The target was a bacterial family 2 glycosyltransferase, possibly a single domain of the full protein. The site was a mostly helical surface with adjoining loops, mixing acidic and hydrophobic side chains, and the binder was a 124-residue nanobody.

Target sequence: MMKNQPLVSIITPFLNTETFIREAIESVLIQSYENWELLLVDDGSTDGSTAIAQEYASLYPEKVHYLDHDGHQNCGKSTSRNLGISKAKGKYIAFLDADDVFLPQKLEQQVAILESQPETGTGYGAHSTLA

Starting nanobody: QVQLQESGGGLVQAGGSLRLSCAASGRTLSGYIMGWFRQAPGKEREFVAAITWGGSVTYDADSVKGRFAISRDNAKNTVYLQMNSLKPEDTAVYYCAAQKNPGLVSPSGRYDYWGQGTQVTVSS

This is the structural model for those sequences.
């Protein structure tokens, strides 16, 4: 049942998404695939987004991680994704925008697809990216 | 240690409604995913519904979808199950359950704490 369950690093950059980010985070908490980590990368938010992300990191410290740029700066979405990638420990990378959600079987289905294929080495730092 | 206590069960006619409550004591349920399960005589325990800590995501079993709604009030440390359009096959002991460890949310997921159950009986 739990065999061949590689770690998935989910990267969620966010900026001023206080009305959406809670649902995005909670869509990860309910994934049928259990071996994930969530990296919430704050891109200099000035609304309640930071407090929400920090709340979940405090509640789930083994799986949910809050990341910030030096000085709480707005560095842009691509730079925030790269910060998340640099801290990711998973075999696979998944991106989740802070205003979006994963369906409950998202990770399970995507990992099953990639595990059924010859390894192609698509990720930076030996990661492969989920669709 | 967390203790979960269900209430609101009873006898109801088919087509009726009940609202179950699950009050927690001993500690707050911060970060817990809450679920409802049920077990009819001679059957395995089955999943009914679950709700995330923030309440943004809920799951319902297919057998109750559109009829039952889970909710929670974190300030009262309480979880609810609103049961509408009840059928005789909904007759069971209903259990509240709590799980802290995300990534195990499923009908067969591991729940750390369980209530003692409340009987719901739906007559035809």
């Amino acid at each position: 049942m739990m065999k061949n369950q590689p770690l998935v690093s989910i990267i969620t950059p966010f900026l001023n998404t206080e009305t959406f980010i809670r649902e995005a985070i909670e869509s990860v908490l309910i994934q049928s695939y259990e071996n994930w980590e969530l990296l919430l990368v704050d891109d200099g938010s000035t609304d309640g987004s930071t407090a929400i992300a920090q709340e979940y990191a405090s509640l789930y410290p083994e799986k949910v991680h809050y990341l910030d740029h030096d000085g709480h700066q707005n560095c842009g979405k691509s730079t925030s994704r790269n910060l998340g990638i640099s801290k990711a420990k998973g075999k696979y990378i998944a991106f989740l925008d802070a205003d979006d959600v994963f369906l409950p079987q998202k990770l399970e289905q995507q990992v099953a697809i990639l595990e059924s294929q010859p390894e192609t080495g698509t990720g930076y730092g030996a990661h492969s990216t989920l669709a | 240690q967390v203790q979960l206590q269900e209430s609101g069960g009873g006898l109801v006619q088919a087509g009726g409604s009940l609202r179950l409550s699950c009050a927690a004591s001993g500690r707050t349920l911060s970060g817990y995913i809450m679920g409802w399960f049920r077990q009819a005589p001679g059957k395995e325990r089955e999943f009914v519904a679950a709700i995330t800590w923030g309440g943004s995501v809920t799951y319902d079993a297919d057998s109750v979808k559109g009829r039952f709604a889970i909710s929670r009030d974190n300030a009262k440390n309480t979880v609810y199950l609103q049961m509408n359009s009840l059928k005789p096959e909904d007759t069971a002991v209903y259990y509240c359950a709590a799980q802290k460890n995300p990534g195990l949310v499923s009908p067969s997921g591991r729940y750390d704490y369980w209530g003692q159950g409340t009987q719901v009986t739906v007559s035809s």

Residues are numbered sequentially along each chain, without an antibody numbering scheme. All structures and binding effects here were computed, and none was measured. Each trial made substitutions in the parent, the best design up to that point.

## Trial 1

Thr52Tyr + Tyr59Arg, both in CDR2, ranked far below the starting design. Thr52 had hydrogen-bonded to target Glu26, while Tyr59 lay against target Ile30 and Pro104. The variant could not be placed reliably. An aromatic ring may have been too large at 52, though the new charge at 59 could also have been responsible.

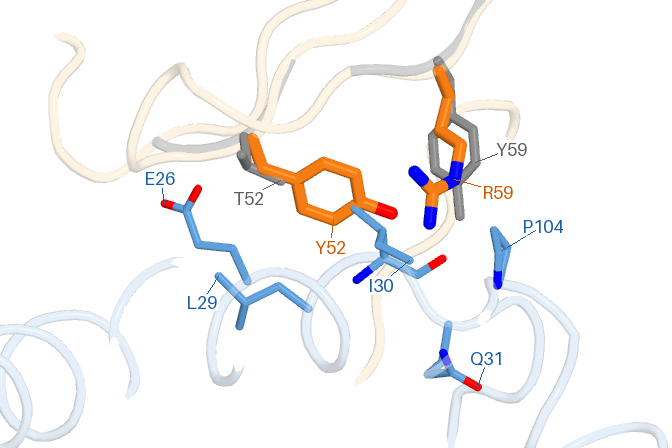
Thr52Tyr + Tyr59Arg overlaid on the parent's pose near target Glu26, Ile30 and Pro104, with old side chains gray, new ones orange and target residues blue. Here and below, any dashes link polar atoms that lie close in one sampled model; some don't hold up in repeat predictions, and the text doesn't count them.

## Trial 2

With Ser30Gly + Tyr59Leu + Leu104Glu, predicted affinity fell sharply. Ser30 in CDR1 had only grazed target Leu59, but Leu104 in CDR3 had rested against target Glu34. No convincing complex emerged. A glutamate beside that acid may have been repelled, although this cannot be separated from the other changes.

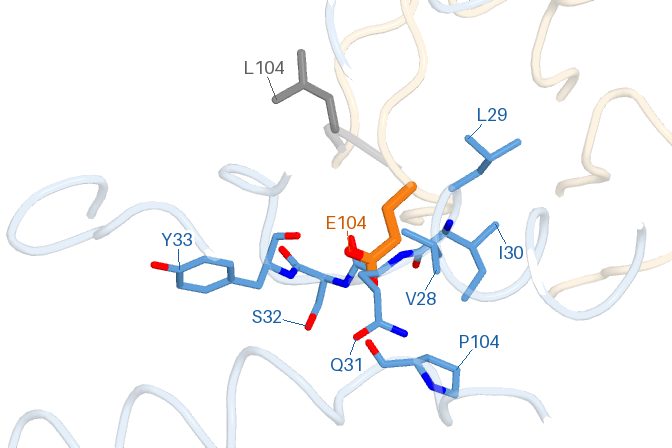
Leu104Glu overlaid on the parent's pose near target Leu29, Ile30 and Ser32.

## Trial 3

Ser56Ala + Tyr59Ala + Ser108Ala ranked higher and became the parent. In CDR2, Ala56 kept the serine's packing on target Glu23 and Glu26 and its backbone hydrogen bond to Glu26, so the hydroxyl seemed dispensable. Ala59 gave up the tyrosine's contacts, and position 108 in CDR3 had no lasting contact before or after.

Binder Leu104 gained target Ile30, while Val105 lost it. Binder Gly55 also lost its backbone bond to Glu26, and Pro102 left target Tyr60. These shifts do not readily explain the gain.

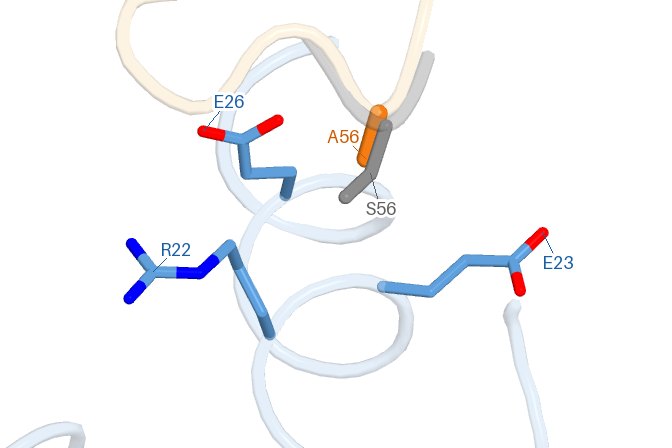
Ser56Ala beside target Arg22, Glu23 and Glu26.

## Trial 4

Gly31Asn + Val57Thr + Arg110Val was predicted to impair binding severely. Gly31 in CDR1 had made a backbone hydrogen bond to target Tyr60, Val57 in CDR2 had covered target Glu26 and Ile30, and Arg110 in CDR3 had formed a salt bridge with target Glu34. All were altered together, and without a dependable pose the cause remained open.

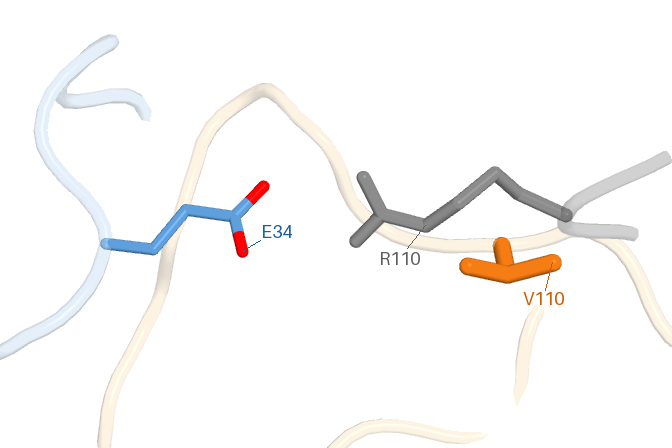
Arg110Val overlaid on the parent's pose beside target Glu34.

## Trial 5

Arg110Asn alone raised predicted affinity substantially and was carried forward. The salt bridge to target Glu34 disappeared, and the asparagine made no persistent contact. Binder Ala56 traded packing on target Glu26 for Arg22, Pro102 exchanged target Lys63 for Tyr60, and Leu104 moved from target Ile30 to Ser32.

Exposed salt bridges often contribute little, and removing this one perhaps let the loops settle better. Its loss alone was therefore unlikely to explain trial 4.

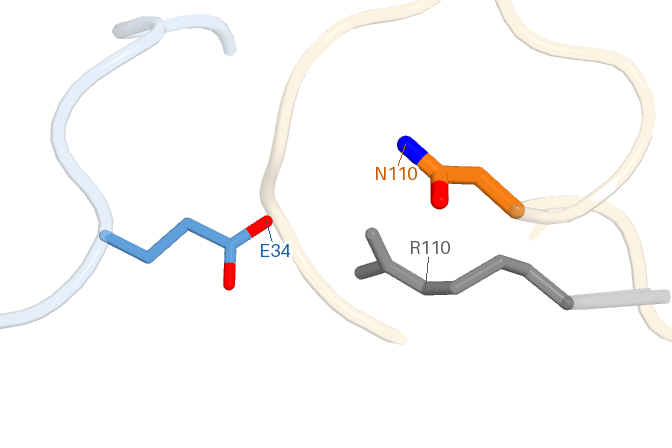
Arg110Asn with target Glu34.

## Trial 6

Trp53Tyr + Gly54Thr + Leu104Met was much less likely to bind, by the model. In CDR2, Trp53 had hydrogen-bonded to target Glu55 and packed against target Tyr56 and Leu59, while the Gly54 backbone bonded to Glu26. The variant's pose was uncertain. Tyrosine may not have reproduced the indole's fit, or threonine may have crowded the turn.

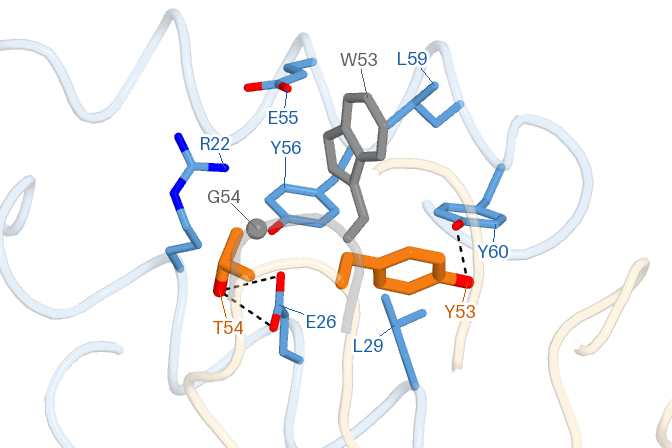
Trp53Tyr + Gly54Thr near target Glu26, Glu55, Tyr56 and Leu59.

## Trial 7

The predicted effect of Ser30Gln + Thr52Leu + Leu104Ile was strongly negative. Gln30 packed against target Leu59, and Ile104 shifted from target Ser32 to Glu34. Leu52 lost the threonine's hydrogen bond but touched target Glu26, Leu29 and Ile30, and binder Val57 gained a backbone bond to Glu26. The added contact did not mean a better fit; leucine may have been too long, though it was not tested alone.

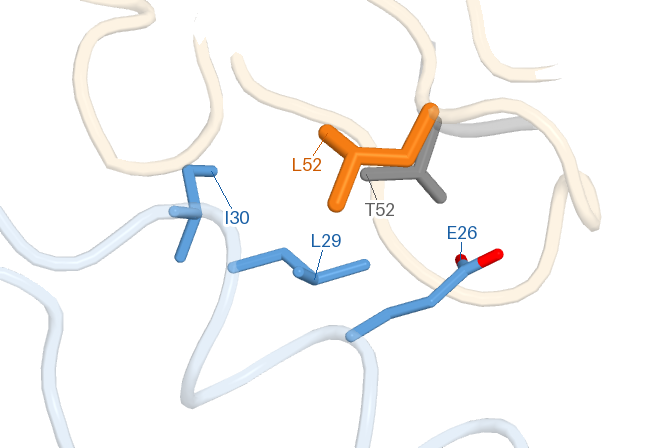
Thr52Leu against target Glu26, Leu29 and Ile30.

## Trial 8

Thr52Val + Gly109Glu was predicted to improve binding and became the parent. Valine has threonine's shape with a methyl replacing the hydroxyl. It gave up the hydrogen bond to target Glu26 but kept the packing and reached target Leu29. Binder Val57 gained a backbone bond to Glu26 and contact with target Glu23.

Position 109 in CDR3 had no stable contact with either side chain. A compact hydrophobic fit at 52 is thus the likelier explanation, though an indirect contribution from Glu109 remains possible.

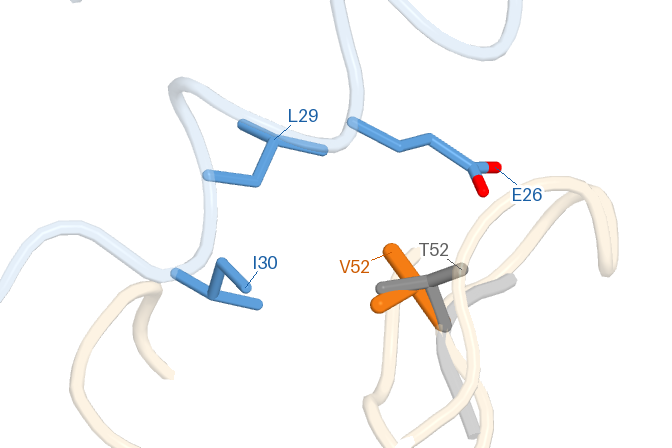
Thr52Val against target Glu26, Leu29 and Ile30.

## Trial 9

Gly31Arg + Trp53Pro + Gly54Leu ranked much lower. The substitutions removed the indole that had met target Glu55, Tyr56 and Leu59, and replaced glycines whose backbones had bonded to target Tyr60 and Glu26. No reliable pose remained, and proline's rigid backbone may also have distorted CDR2.

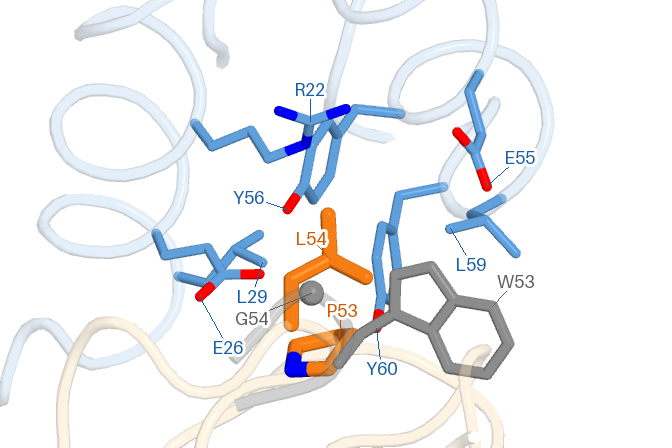
Trp53Pro + Gly54Leu near target Glu26, Glu55, Tyr56 and Leu59.

## Trial 10

Predicted affinity dropped steeply with Ser30Asn + Trp53Ile + Gly54Asn. The binder again lacked a well-defined position. Isoleucine is hydrophobic but cannot donate tryptophan's hydrogen bond to target Glu55. Since Gly54 changed whenever Trp53 did, however, the tryptophan's own contribution was never isolated.

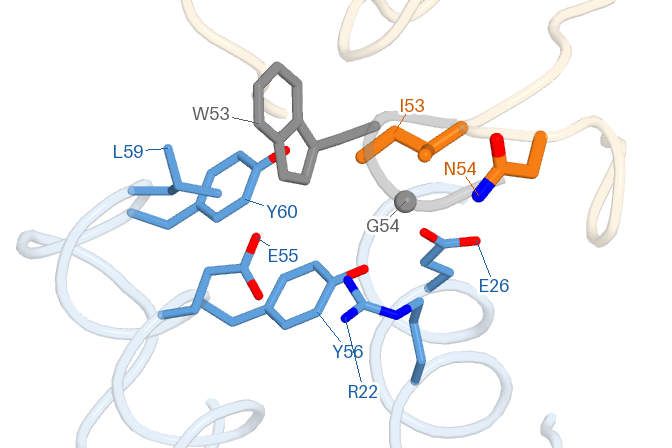
Trp53Ile + Gly54Asn near target Glu26, Glu55, Tyr56 and Leu59.

## Trial 11

Gly55Leu + Pro102Phe + Leu104Met made binding far less likely, by the model. Gly55 had only brushed target Glu26 and Leu104 had touched target Ser32, whereas Pro102 had nestled against target Leu29, Trp36 and Tyr60. No trustworthy complex formed. Phenylalanine might have overfilled that hydrophobic patch, or leucine disturbed the CDR2 turn.

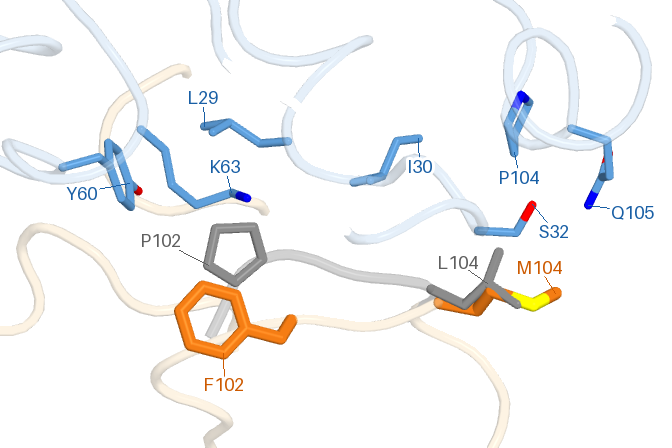
Pro102Phe + Leu104Met overlaid on the parent's pose near target Leu29, Ser32 and Tyr60.

## Trial 12

Val52Ser + Val57Ile ranked well below the parent. Both valines had lain against target Glu26, with Val52 also reaching Leu29 and Val57 reaching Glu23. The variant could not be positioned with confidence. Serine offered less nonpolar surface and isoleucine added bulk, so either could have upset the fit.

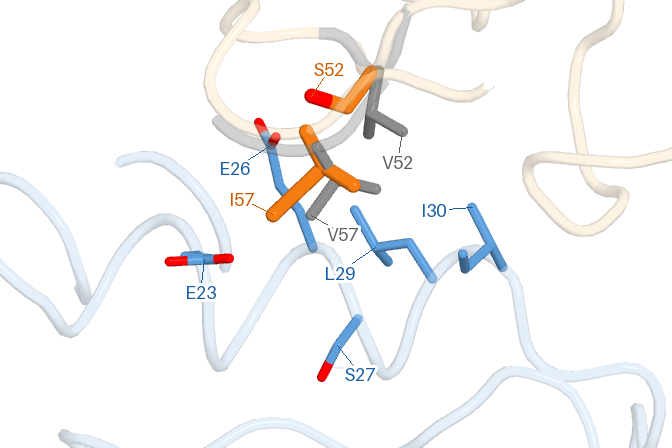
Val52Ser + Val57Ile overlaid on the parent's pose near target Glu23, Glu26 and Leu29.

## Trial 13

Ala56Asn alone had a large negative predicted effect. Asn56 retained contact with target Glu23 and the backbone bond to Glu26, but lost target Arg22. Although binder Val57 picked up target Ser27 and Ile30, hydrogen bonds disappeared between Trp53 and target Glu55 and between the backbones of binder Gly103 and target Leu29. The larger side chain seems to have nudged the whole binder out of register.

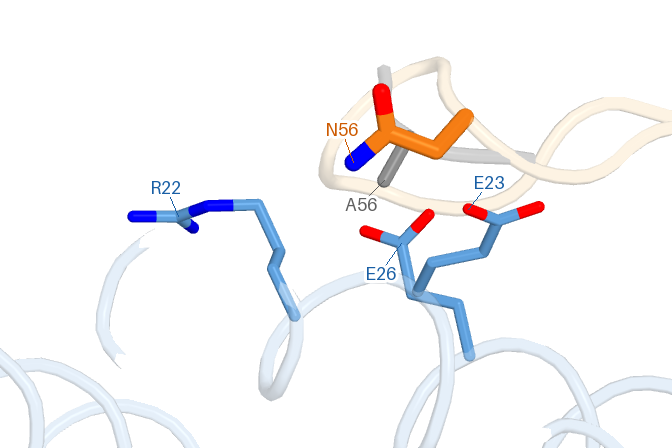
Ala56Asn beside target Arg22, Glu23 and Glu26.

## Trial 14

Gly54Ile by itself was predicted to weaken binding greatly. The glycine had bonded to target Glu26 through its backbone, and the variant had no credible pose. A bulky, branched side chain probably suited neither the space nor the turn geometry. Similar strain may have contributed in trials 6, 9 and 10.

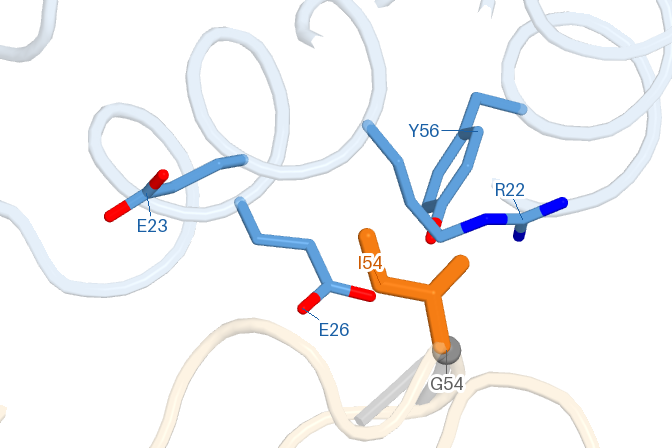
Gly54Ile overlaid on the parent's pose near target Arg22, Glu26 and Tyr56.

## Trial 15

Val52Ala + Gly54Ser + Leu104Ile ranked lower. Ala52 kept target Glu26 but no longer reached Leu29, and Ile104 stayed on target Ser32. Ser54 preserved the backbone bond to Glu26 and added another from its side chain.

As in trial 13, binder Val57 gained target Ser27 and Ile30, while position 56 lost target Arg22 and Gly103 lost its bond to target Leu29. Serine seemed less disruptive than larger residues at 54, but its new bond apparently could not offset these losses.

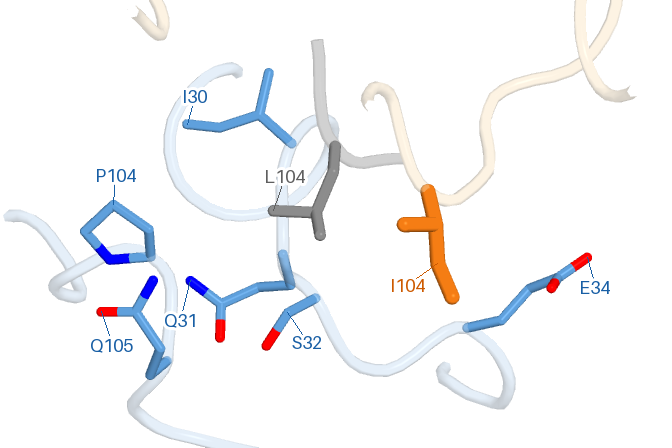
Leu104Ile near target Ile30, Ser32 and Glu34.

## The resulting design

The best design came from trial 8 and carried Thr52Val + Ser56Ala + Tyr59Ala + Ser108Ala + Gly109Glu + Arg110Asn. It ranked far above the start, with a confidently predicted interface.

Final nanobody: QVQLQESGGGLVQAGGSLRLSCAASGRTLSGYIMGWFRQAPGKEREFVAAIVWGGAVTADADSVKGRFAISRDNAKNTVYLQMNSLKPEDTAVYYCAAQKNPGLVSPAENYDYWGQGTQVTVSS

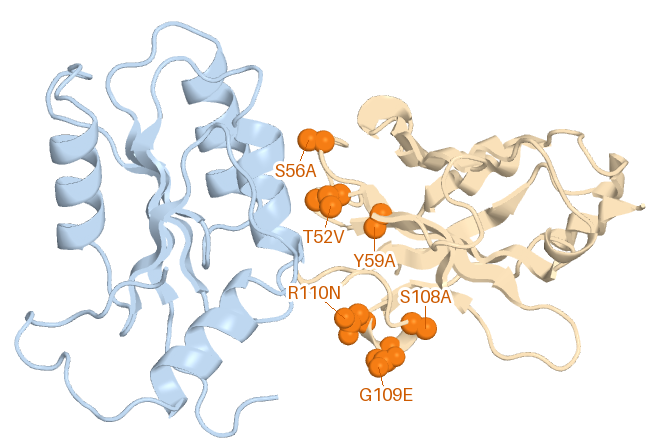
The whole final complex, with the target pale blue, the binder pale orange and side chains differing from the start as orange spheres.

## What the target wants

The predictions favored a compact CDR2 that presented its backbone to target Glu26 at positions 54, 56 and 57. That meant glycine at 54, a small residue such as alanine at 56, and valine at 57. Valine also appeared to suit 52, reaching target Leu29 with little bulk.

The favored design kept Trp53 against target Glu55, Tyr56 and Leu59, and the Gly31 backbone bonded to Tyr60. In CDR3, Pro102 filled the patch of target Leu29, Trp36 and Tyr60, Gly103 bonded to the Leu29 backbone, and Leu104 and Val105 covered target Ser32 and Ile30. None of these was tested singly.

The clearest things to avoid, by the model, were bulk at 54, asparagine at 56 and the original arginine at 110, where neutral asparagine did much better. Extra contacts and salt bridges appeared to matter less than keeping both loops well seated.